User: What is the target, and where does the binder sit?

Advisor: It is a bacterial protein containing a polymerase nucleotidyl transferase domain. The binder, a nanobody, is modelled against a mostly helical site that mixes leucines with acidic residues. All structures and binding changes here are computed, not measured.

User: The target sequence is: MKNRYDRFLTDKERKGLQLFSHQLRQLLGDELQEIELFGSKVRGDSDQESDIDILIIVKSKDWRIHEEICGLAADINLDYDCNISPVIYSQEEYGKNRYFRTLFIQYIEREGIPL

The starting nanobody is: QVQLQESGGGLVQPGGSLRLSCAASGSISSFRIMGWYRQPPGKQREWVATISRYGYTNYADSVKGRFAISRDNAKNTVYLQMNDLKPEDTAVYYCNALRGAVESWGQGTQVTVSS

Predicted starting complex, target first:
């Protein structure tokens, strides 16, 4: 049986996402708190042009970390012809969003799949 | 493809220090993840340290506080400063560079920590 998170991914998307997740953990170590797939690739209402939406929670508010994550995604997107779309929060930012119960947090808590 | 060459290995007594260098044949500025791995005698290659393009660093627990990785993009060189060396640090040390699916390895340099 296929892993639940890759059910609606092409072979290229699966390989790209696996490499992204692996390299992200290498890059960030303990700074990385959470990495989850959400959006149409989880719900199954995607098409071939749909993004691979990835929630990433990190400890720190650091622009360098944001740039590193986005650049990593861009390199892998080019090599694997996929559309990994990082959504990046610090723990503080995510906590504020949870406190105010934003619509986005409600979707993540309902459908997010850990990588 | 960039070629990587390690240097600076050798024989050192416990408690001593060594500085490894990894010189690249071309620009390393596009490699988002560079790092050091080591292969102890009779064991599998294991991760030691990683440095990002913007200087964010991560270390294996076994070397944290004793080793320091740094990166000089102008010199196309990555360094590993190894302090308070222990017999268990004996290994062939390899430099590694990653950009998306592109991966480069050096040939390795021997570090031996012995009385």
């Amino acid at each position: 049986m296929k892993n639940r998170y890759d059910r609606f991914l092409t072979d290229k998307e699966r390989k790209g996402l696996q490499l992204f997740s692996h390299q992200l953990r290498q890059l960030l170590g303990d700074e990385l708190q959470e990495i989850e797939l959400f959006g149409s690739k989880v719900r199954g209402d995607s098409d071939q042009e749909s993004d691979i939406d990835i929630l990433i929670i990190v400890k720190s508010k650091d622009w360098r970390i944001h740039e590193e994550i986005c650049g990593l995604a861009a390199d892998i997107n080019l090599d694997y012809d996929c559309n990994i779309s990082p959504v990046i929060y610090s723990q503080e930012e995510y906590g504020k969003n949870r406190y105010f119960r934003t619509l986005f947090i409600q979707y993540i808590e309902r459908e997010g799949i850990p990588l | 493809q960039v070629q990587l060459q390690e240097s600076g290995g050798g024989l050192v007594q416990p408690g001593g220090s060594l500085r490894l260098s990894c010189a690249a044949s071309g620009s390393i500025s596009s490699f988002r993840i560079m790092g050091w791995y080591r292969q102890p005698p009779g064991k599998q290659r294991e991760w030691v340290a990683t440095i990002s393009r913007y200087g964010y660093t991560n270390y294996a627990d076994s070397v944290k506080g004793r080793f320091a990785i740094s990166r000089d993009n102008a010199k196309n060189t990555v360094y590993l400063q190894m302090n308070d060396l222990k017999p268990e640090d004996t290994a062939v040390y390899y430099c590694n560079a990653l950009r998306g699916a592109v991966e480069s390895w050096g040939q390795g340099t021997q570090v031996t920590v012995s009385s």

Advisor: Numbering is sequential along each chain, not by an antibody scheme. Each step is compared with the template, meaning the best design so far. Mutations are always in the binder.

User: Ser52 in CDR2 touches target Leu27 and hydrogen-bonds to Glu68. Does serine 52 to lysine improve affinity?

Advisor: No, predicted affinity drops sharply. The variant has no reliable placement on the target. Lysine may be too long for this spot, despite the nearby acid.

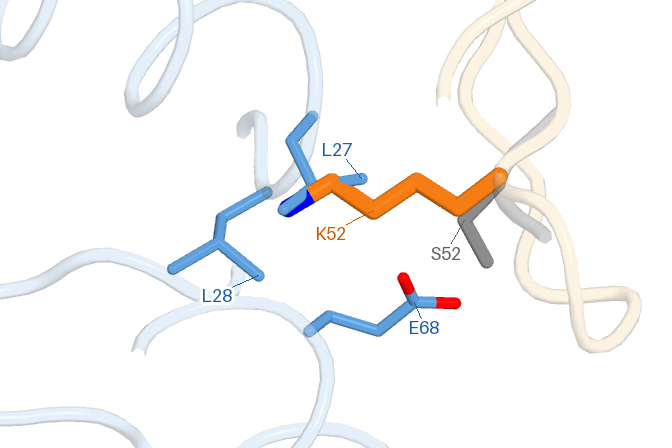
Serine 52 to lysine, overlaid on the template's pose near Leu27, Leu28 and Glu68, with the old side chain gray, the new one orange and target residues blue. Dashes in these pictures mark polar contacts in a single prediction; only those that persist from model to model count as bonds in the text.

User: Ile33 in CDR1 touches target Gln23 and Leu27, while Tyr54 in CDR2 lies against target Arg64, Glu67 and Glu68. Would isoleucine 33 to leucine, serine 52 to glycine and tyrosine 54 to lysine together change binding?

Advisor: No, essentially no change is predicted. Leu33 adds target Leu72, Lys54 keeps tyrosine's partners, and Gly52 loses the hydrogen bond. The backbone of binder Gly55 now bonds to target Glu68, so gains and losses may cancel.

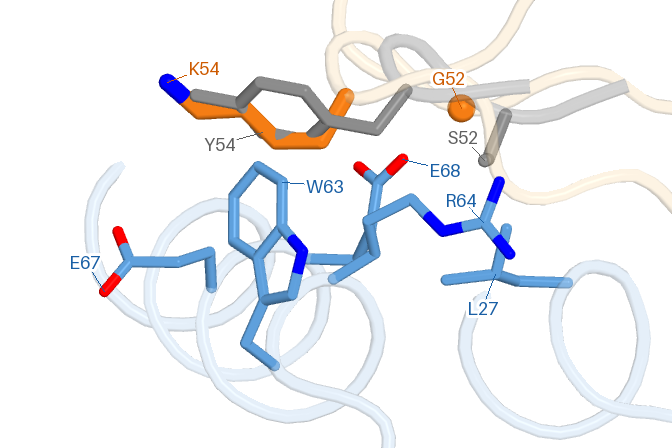
Tyrosine 54 to lysine and serine 52 to glycine, near target Leu27, Arg64, Glu67 and Glu68.

User: Is serine 52 to asparagine, at that same contact with target Leu27 and Glu68, worth synthesizing for tighter binding?

Advisor: No, on this template it is predicted to bind far worse. No dependable pose emerges, so contacts cannot explain the loss.

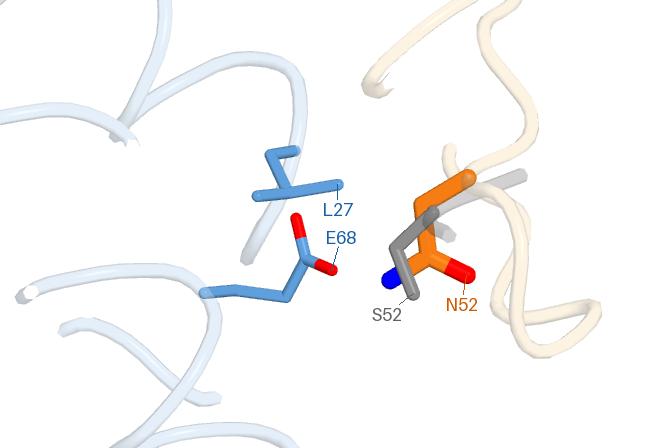
Serine 52 to asparagine, near target Leu27 and Glu68.

User: The backbone of Arg53 in CDR2 bonds to target Glu68, and Leu98 in CDR3 touches target Gln23. Does combining serine 52 to asparagine, arginine 53 to phenylalanine and leucine 98 to phenylalanine improve affinity?

Advisor: No, predicted affinity falls steeply, again without a trustworthy pose. Asn52 alone does that here, so the phenylalanines cannot be judged.

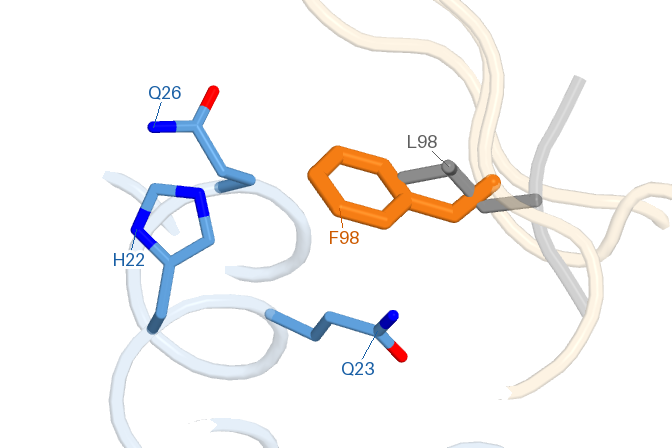
Leucine 98 to phenylalanine, near target His22, Gln23 and Gln26.

User: Ala101 in CDR3 rests on target Asp79 and Tyr80, its backbone bonding to Asp79. Would alanine 101 to serine bind differently?

Advisor: No, modelled binding is about the same. Serine keeps those contacts and adds a hydrogen bond to Asp79, which perhaps only repays the cost of displacing water.

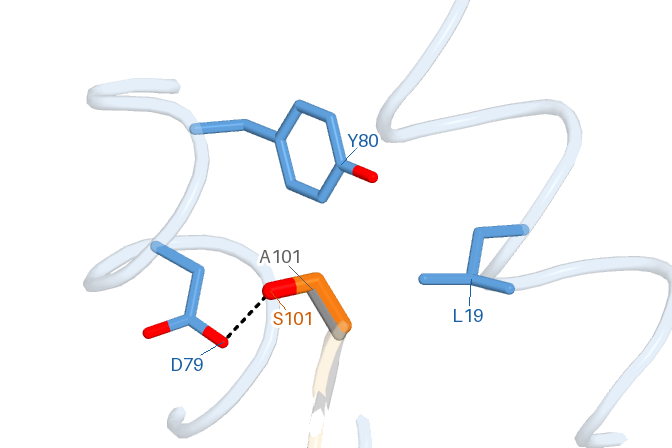
Alanine 101 to serine, near target Leu19, Asp79 and Tyr80.

User: Gly55 in CDR2 only grazes target Glu68. Is glycine 55 to arginine worth making?

Advisor: Probably not; predicted binding looks unchanged. Arginine merely brushes target Arg64 and Glu68, apparently too distant for its charge to matter.

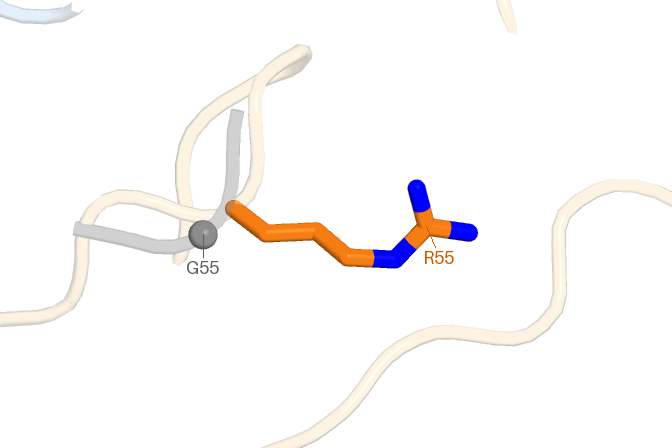
Glycine 55 to arginine, with no target residue close enough to draw.

User: Tyr54 lies against target Arg64, Glu67 and Glu68, with a backbone bond to Glu68. Does tyrosine 54 to leucine improve affinity?

Advisor: Yes, predicted affinity improves, and this becomes the template. Leucine gives up Glu67 but keeps the rest. A compact hydrophobic group may fit the hydrocarbon stems of Arg64 and Glu68 better than a ring does.

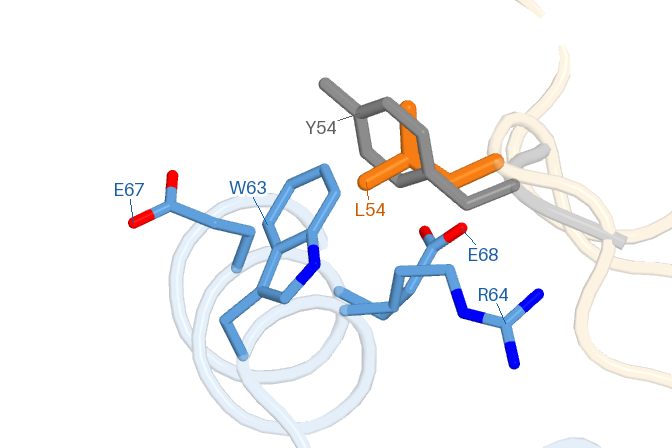
Tyrosine 54 to leucine, near target Trp63, Arg64, Glu67 and Glu68.

User: With Leu54 on target Arg64 and Glu68, would leucine 54 to histidine bind differently?

Advisor: Yes, more weakly in the prediction. Histidine retains Glu68 but loses Arg64, suggesting that a polar ring covers those stems poorly.

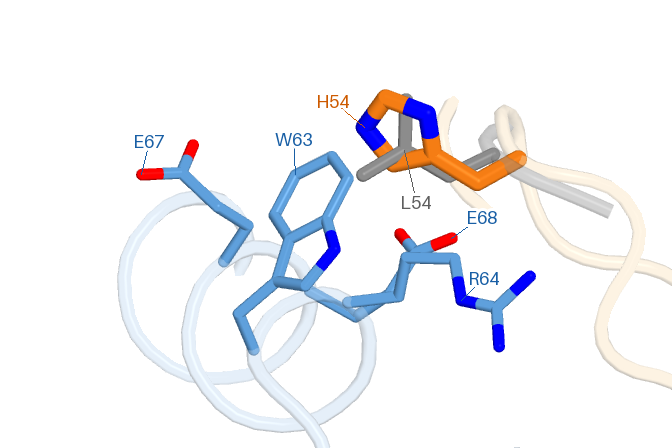
Leucine 54 to histidine, near target Arg64 and Glu68.

User: Is leucine 54 to tryptophan, against the same two residues, worth synthesizing?

Advisor: No, it is expected to bind worse. Tryptophan keeps both partners, and binder Tyr56 and Arg99 gain contacts with target Leu27 and Asp75. The contacts don't explain the drop, though all three rings trail leucine here.

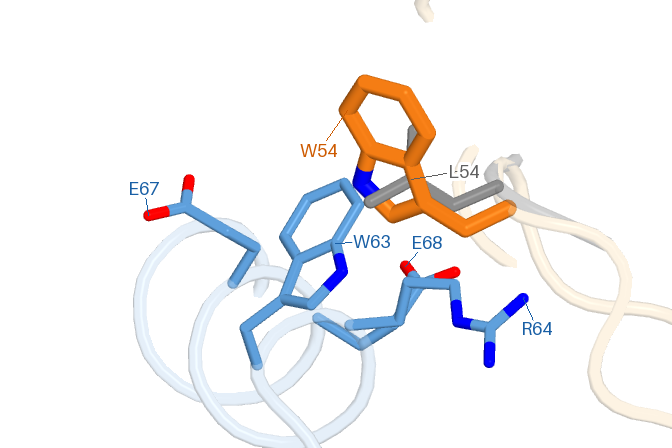
Leucine 54 to tryptophan, near target Trp63, Arg64 and Glu68.

User: Arg32 in CDR1 forms a salt bridge with target Asp75, bonds to the backbone of Gly71 and leans on Leu72. Does arginine 32 to tyrosine improve affinity?

Advisor: No, predicted affinity drops greatly. Tyrosine holds no lasting contact, and binder Ile33 and Leu98 leave target Gln23 as contacts around Gln26 rearrange. Arginine's reach and positive charge probably anchor the binder on this acidic helix.

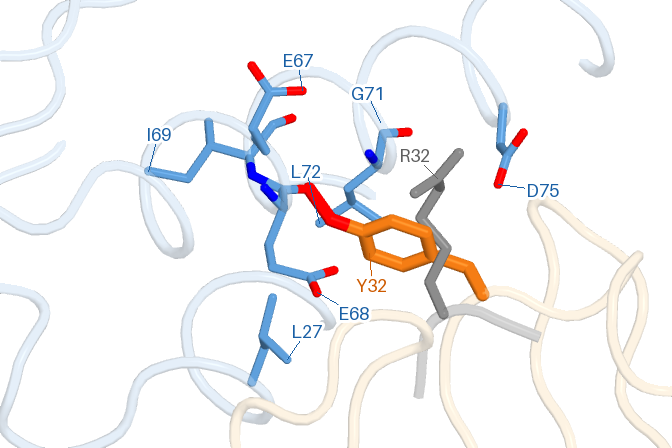
Arginine 32 to tyrosine, near target Glu68, Gly71, Leu72 and Asp75.

User: Arg99 in CDR3 just skims target Asp75 and Asp79. Would arginine 99 to leucine bind differently?

Advisor: Yes, modelled binding weakens. Leucine is equally peripheral, so direct contacts give no explanation. Longer-range attraction to the aspartates may be what is lost.

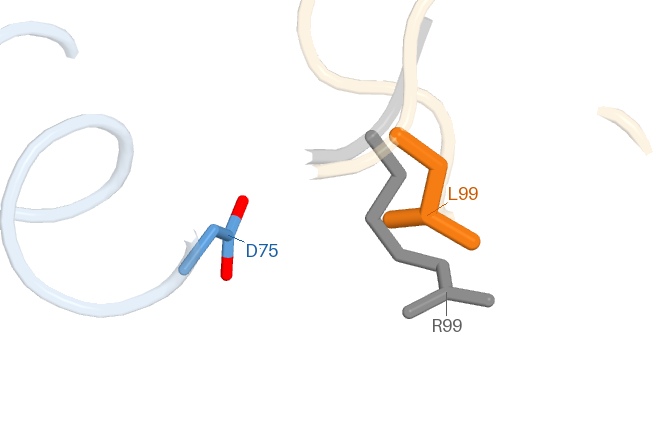
Arginine 99 to leucine, near target Asp75.

User: Tyr56 in CDR2 touches target Leu28, Glu31 and Ile65. Is tyrosine 56 to leucine worth making?

Advisor: Yes, likely worth it: predicted binding improves, making this the template. Leucine keeps Ile65 and trades the other partners for target Arg64 and Glu68. It plausibly joins binder Leu54 in one hydrophobic patch against that helix.

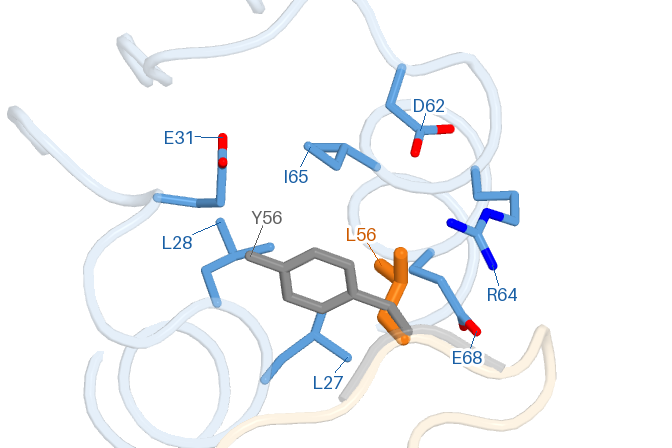
Tyrosine 56 to leucine, near target Leu28, Glu31, Arg64, Ile65 and Glu68.

User: Now Ser52 bonds to target Glu68, Leu54 touches target Trp63, Arg64 and Glu68, and Leu98 touches target Gln23. Do serine 52 to threonine, leucine 54 to tyrosine and leucine 98 to arginine together improve affinity?

Advisor: No, predicted affinity is much lower. Thr52 adds target Leu27 and Tyr54 adds Glu67, but Arg98 hardly reaches Gln23. Binder Arg32 loses a salt bridge it makes with target Glu68 in this template, and binder Leu56 leaves Glu68 too. Restoring tyrosine probably contributes, but the effects cannot be separated.

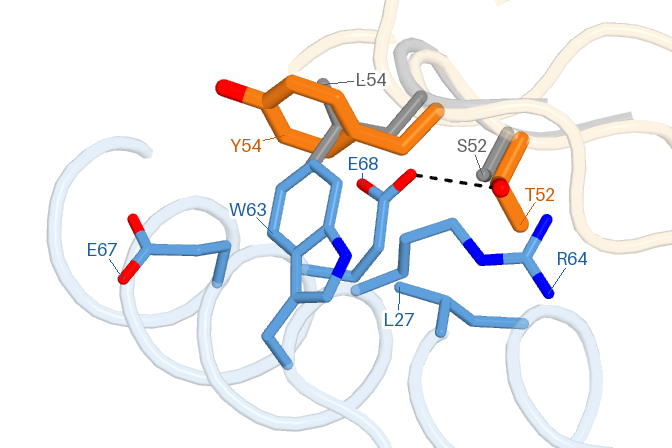
Leucine 54 to tyrosine and serine 52 to threonine, near target Leu27, Arg64, Glu67 and Glu68.

User: On this template, where Ser52 rests on and bonds to target Glu68, would serine 52 to asparagine bind differently?

Advisor: No, predicted binding is essentially level. Asparagine bonds to the backbone of target Leu27 instead. Binder Arg53 and Leu54 lose their backbone bonds to target Glu68, but Arg53 gains a salt bridge there. The same mutation was very costly earlier, so the leucines now at 54 and 56 may let the loop accommodate it.

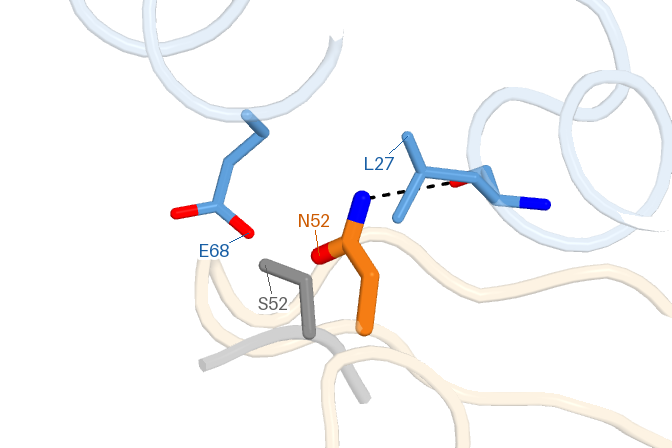
Serine 52 to asparagine, near target Leu27 and Glu68.

User: Arg53 bonds through its backbone to target Glu68, Asn58 in CDR2 bonds to the backbone of target Leu27, and Leu98 touches target Gln23. Is arginine 53 to lysine with asparagine 58 to valine and leucine 98 to threonine worth synthesizing?

Advisor: Yes, tighter binding is predicted, and all three enter the template. Lys53 keeps the backbone bond, Val58 settles against target Leu28 and Gly29, and Thr98 scarcely meets Gln23. Valine's nonpolar contact could help, but no mutation can be credited individually.

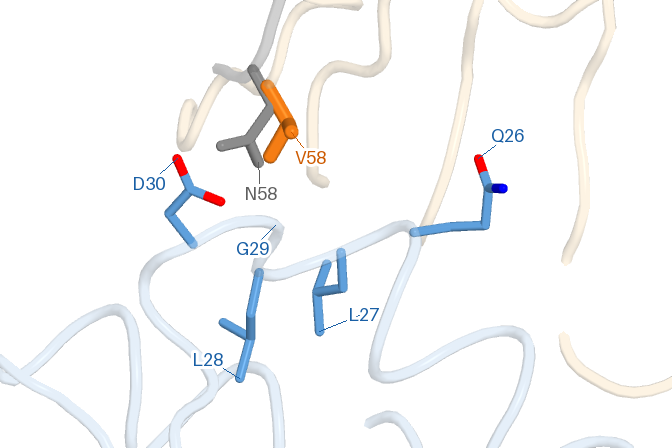
Asparagine 58 to valine, near target Leu27, Leu28 and Gly29.

User: The backbone of Gly100 in CDR3 bonds to target Gln23. Does glycine 100 to asparagine improve affinity?

Advisor: No, predicted affinity drops. Asparagine loses that bond and lies against target Asp79, while binder Ala101 loses Asp79 and Tyr80. A side chain here seems to displace the loop.

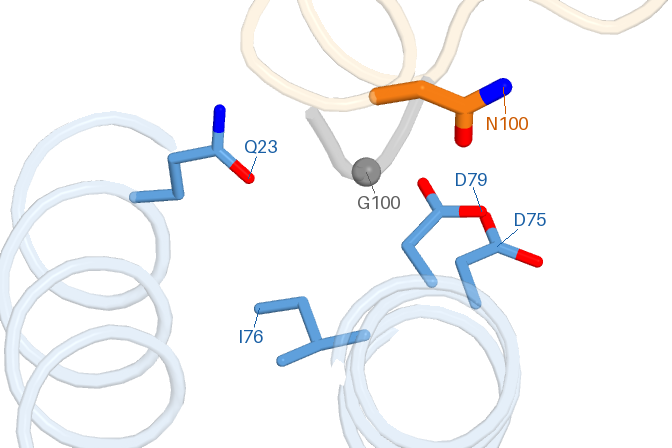
Glycine 100 to asparagine, near target Gln23 and Asp79.

User: Would glycine 100 to glutamate, at that same Gln23 contact, bind differently?

Advisor: Yes, far more weakly in the model. The same contacts disappear, and glutamate sits close to target Asp79. Repulsion between the acids likely adds to the damage.

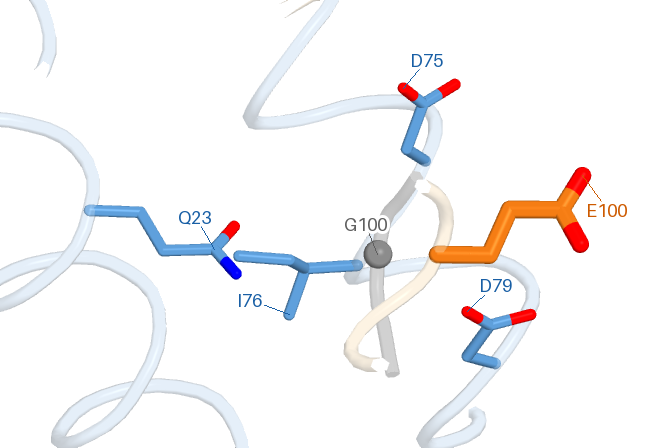
Glycine 100 to glutamate, near target Gln23, Asp75 and Asp79.

User: Which design is best overall, and what does this target want?

Advisor: The best carries Lys53, Leu54, Leu56, Val58 and Thr98. It is predicted to bind far better than the start, with a confidently modelled interface.

Its sequence is: QVQLQESGGGLVQPGGSLRLSCAASGSISSFRIMGWYRQPPGKQREWVATISKLGLTVYADSVKGRFAISRDNAKNTVYLQMNDLKPEDTAVYYCNATRGAVESWGQGTQVTVSS

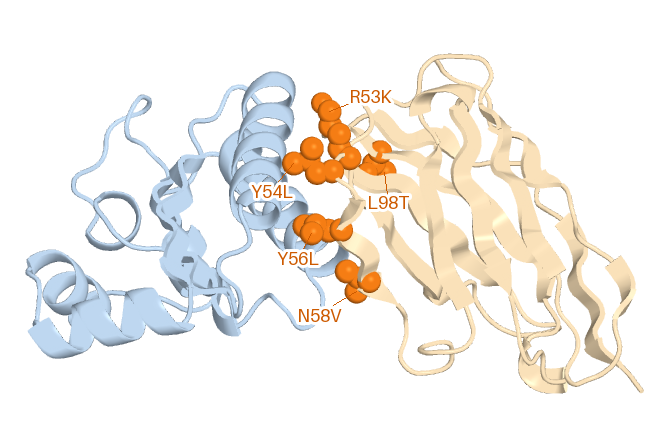
The final complex, with the target pale blue, the binder pale orange and side chains that differ from the start as orange spheres.

The predictions favor arginine at binder position 32, bridging target Glu68 and Asp75, and leucines at 54 and 56 against the helix bearing target Arg64 and Glu68. Target Glu68 also takes hydrogen bonds from the binder's Ser52 and the backbone at 53 and 54. Serine is a safe choice at 52, where tolerance depends on context.

In CDR3, they favor arginine at 99, glycine at 100 and a small residue at 101, beside target Asp79 and Tyr80. Binder Ile33 on target Gln23 and Leu27, binder Val58 on target Leu28, and binder Lys64 paired with target Asp30 complete the interface, though none is tested alone.

The predictions argue against rings at 54 and 56, lysine at 52, removing the positive charge at 32 or 99, and adding a side chain at 100, especially an acidic one.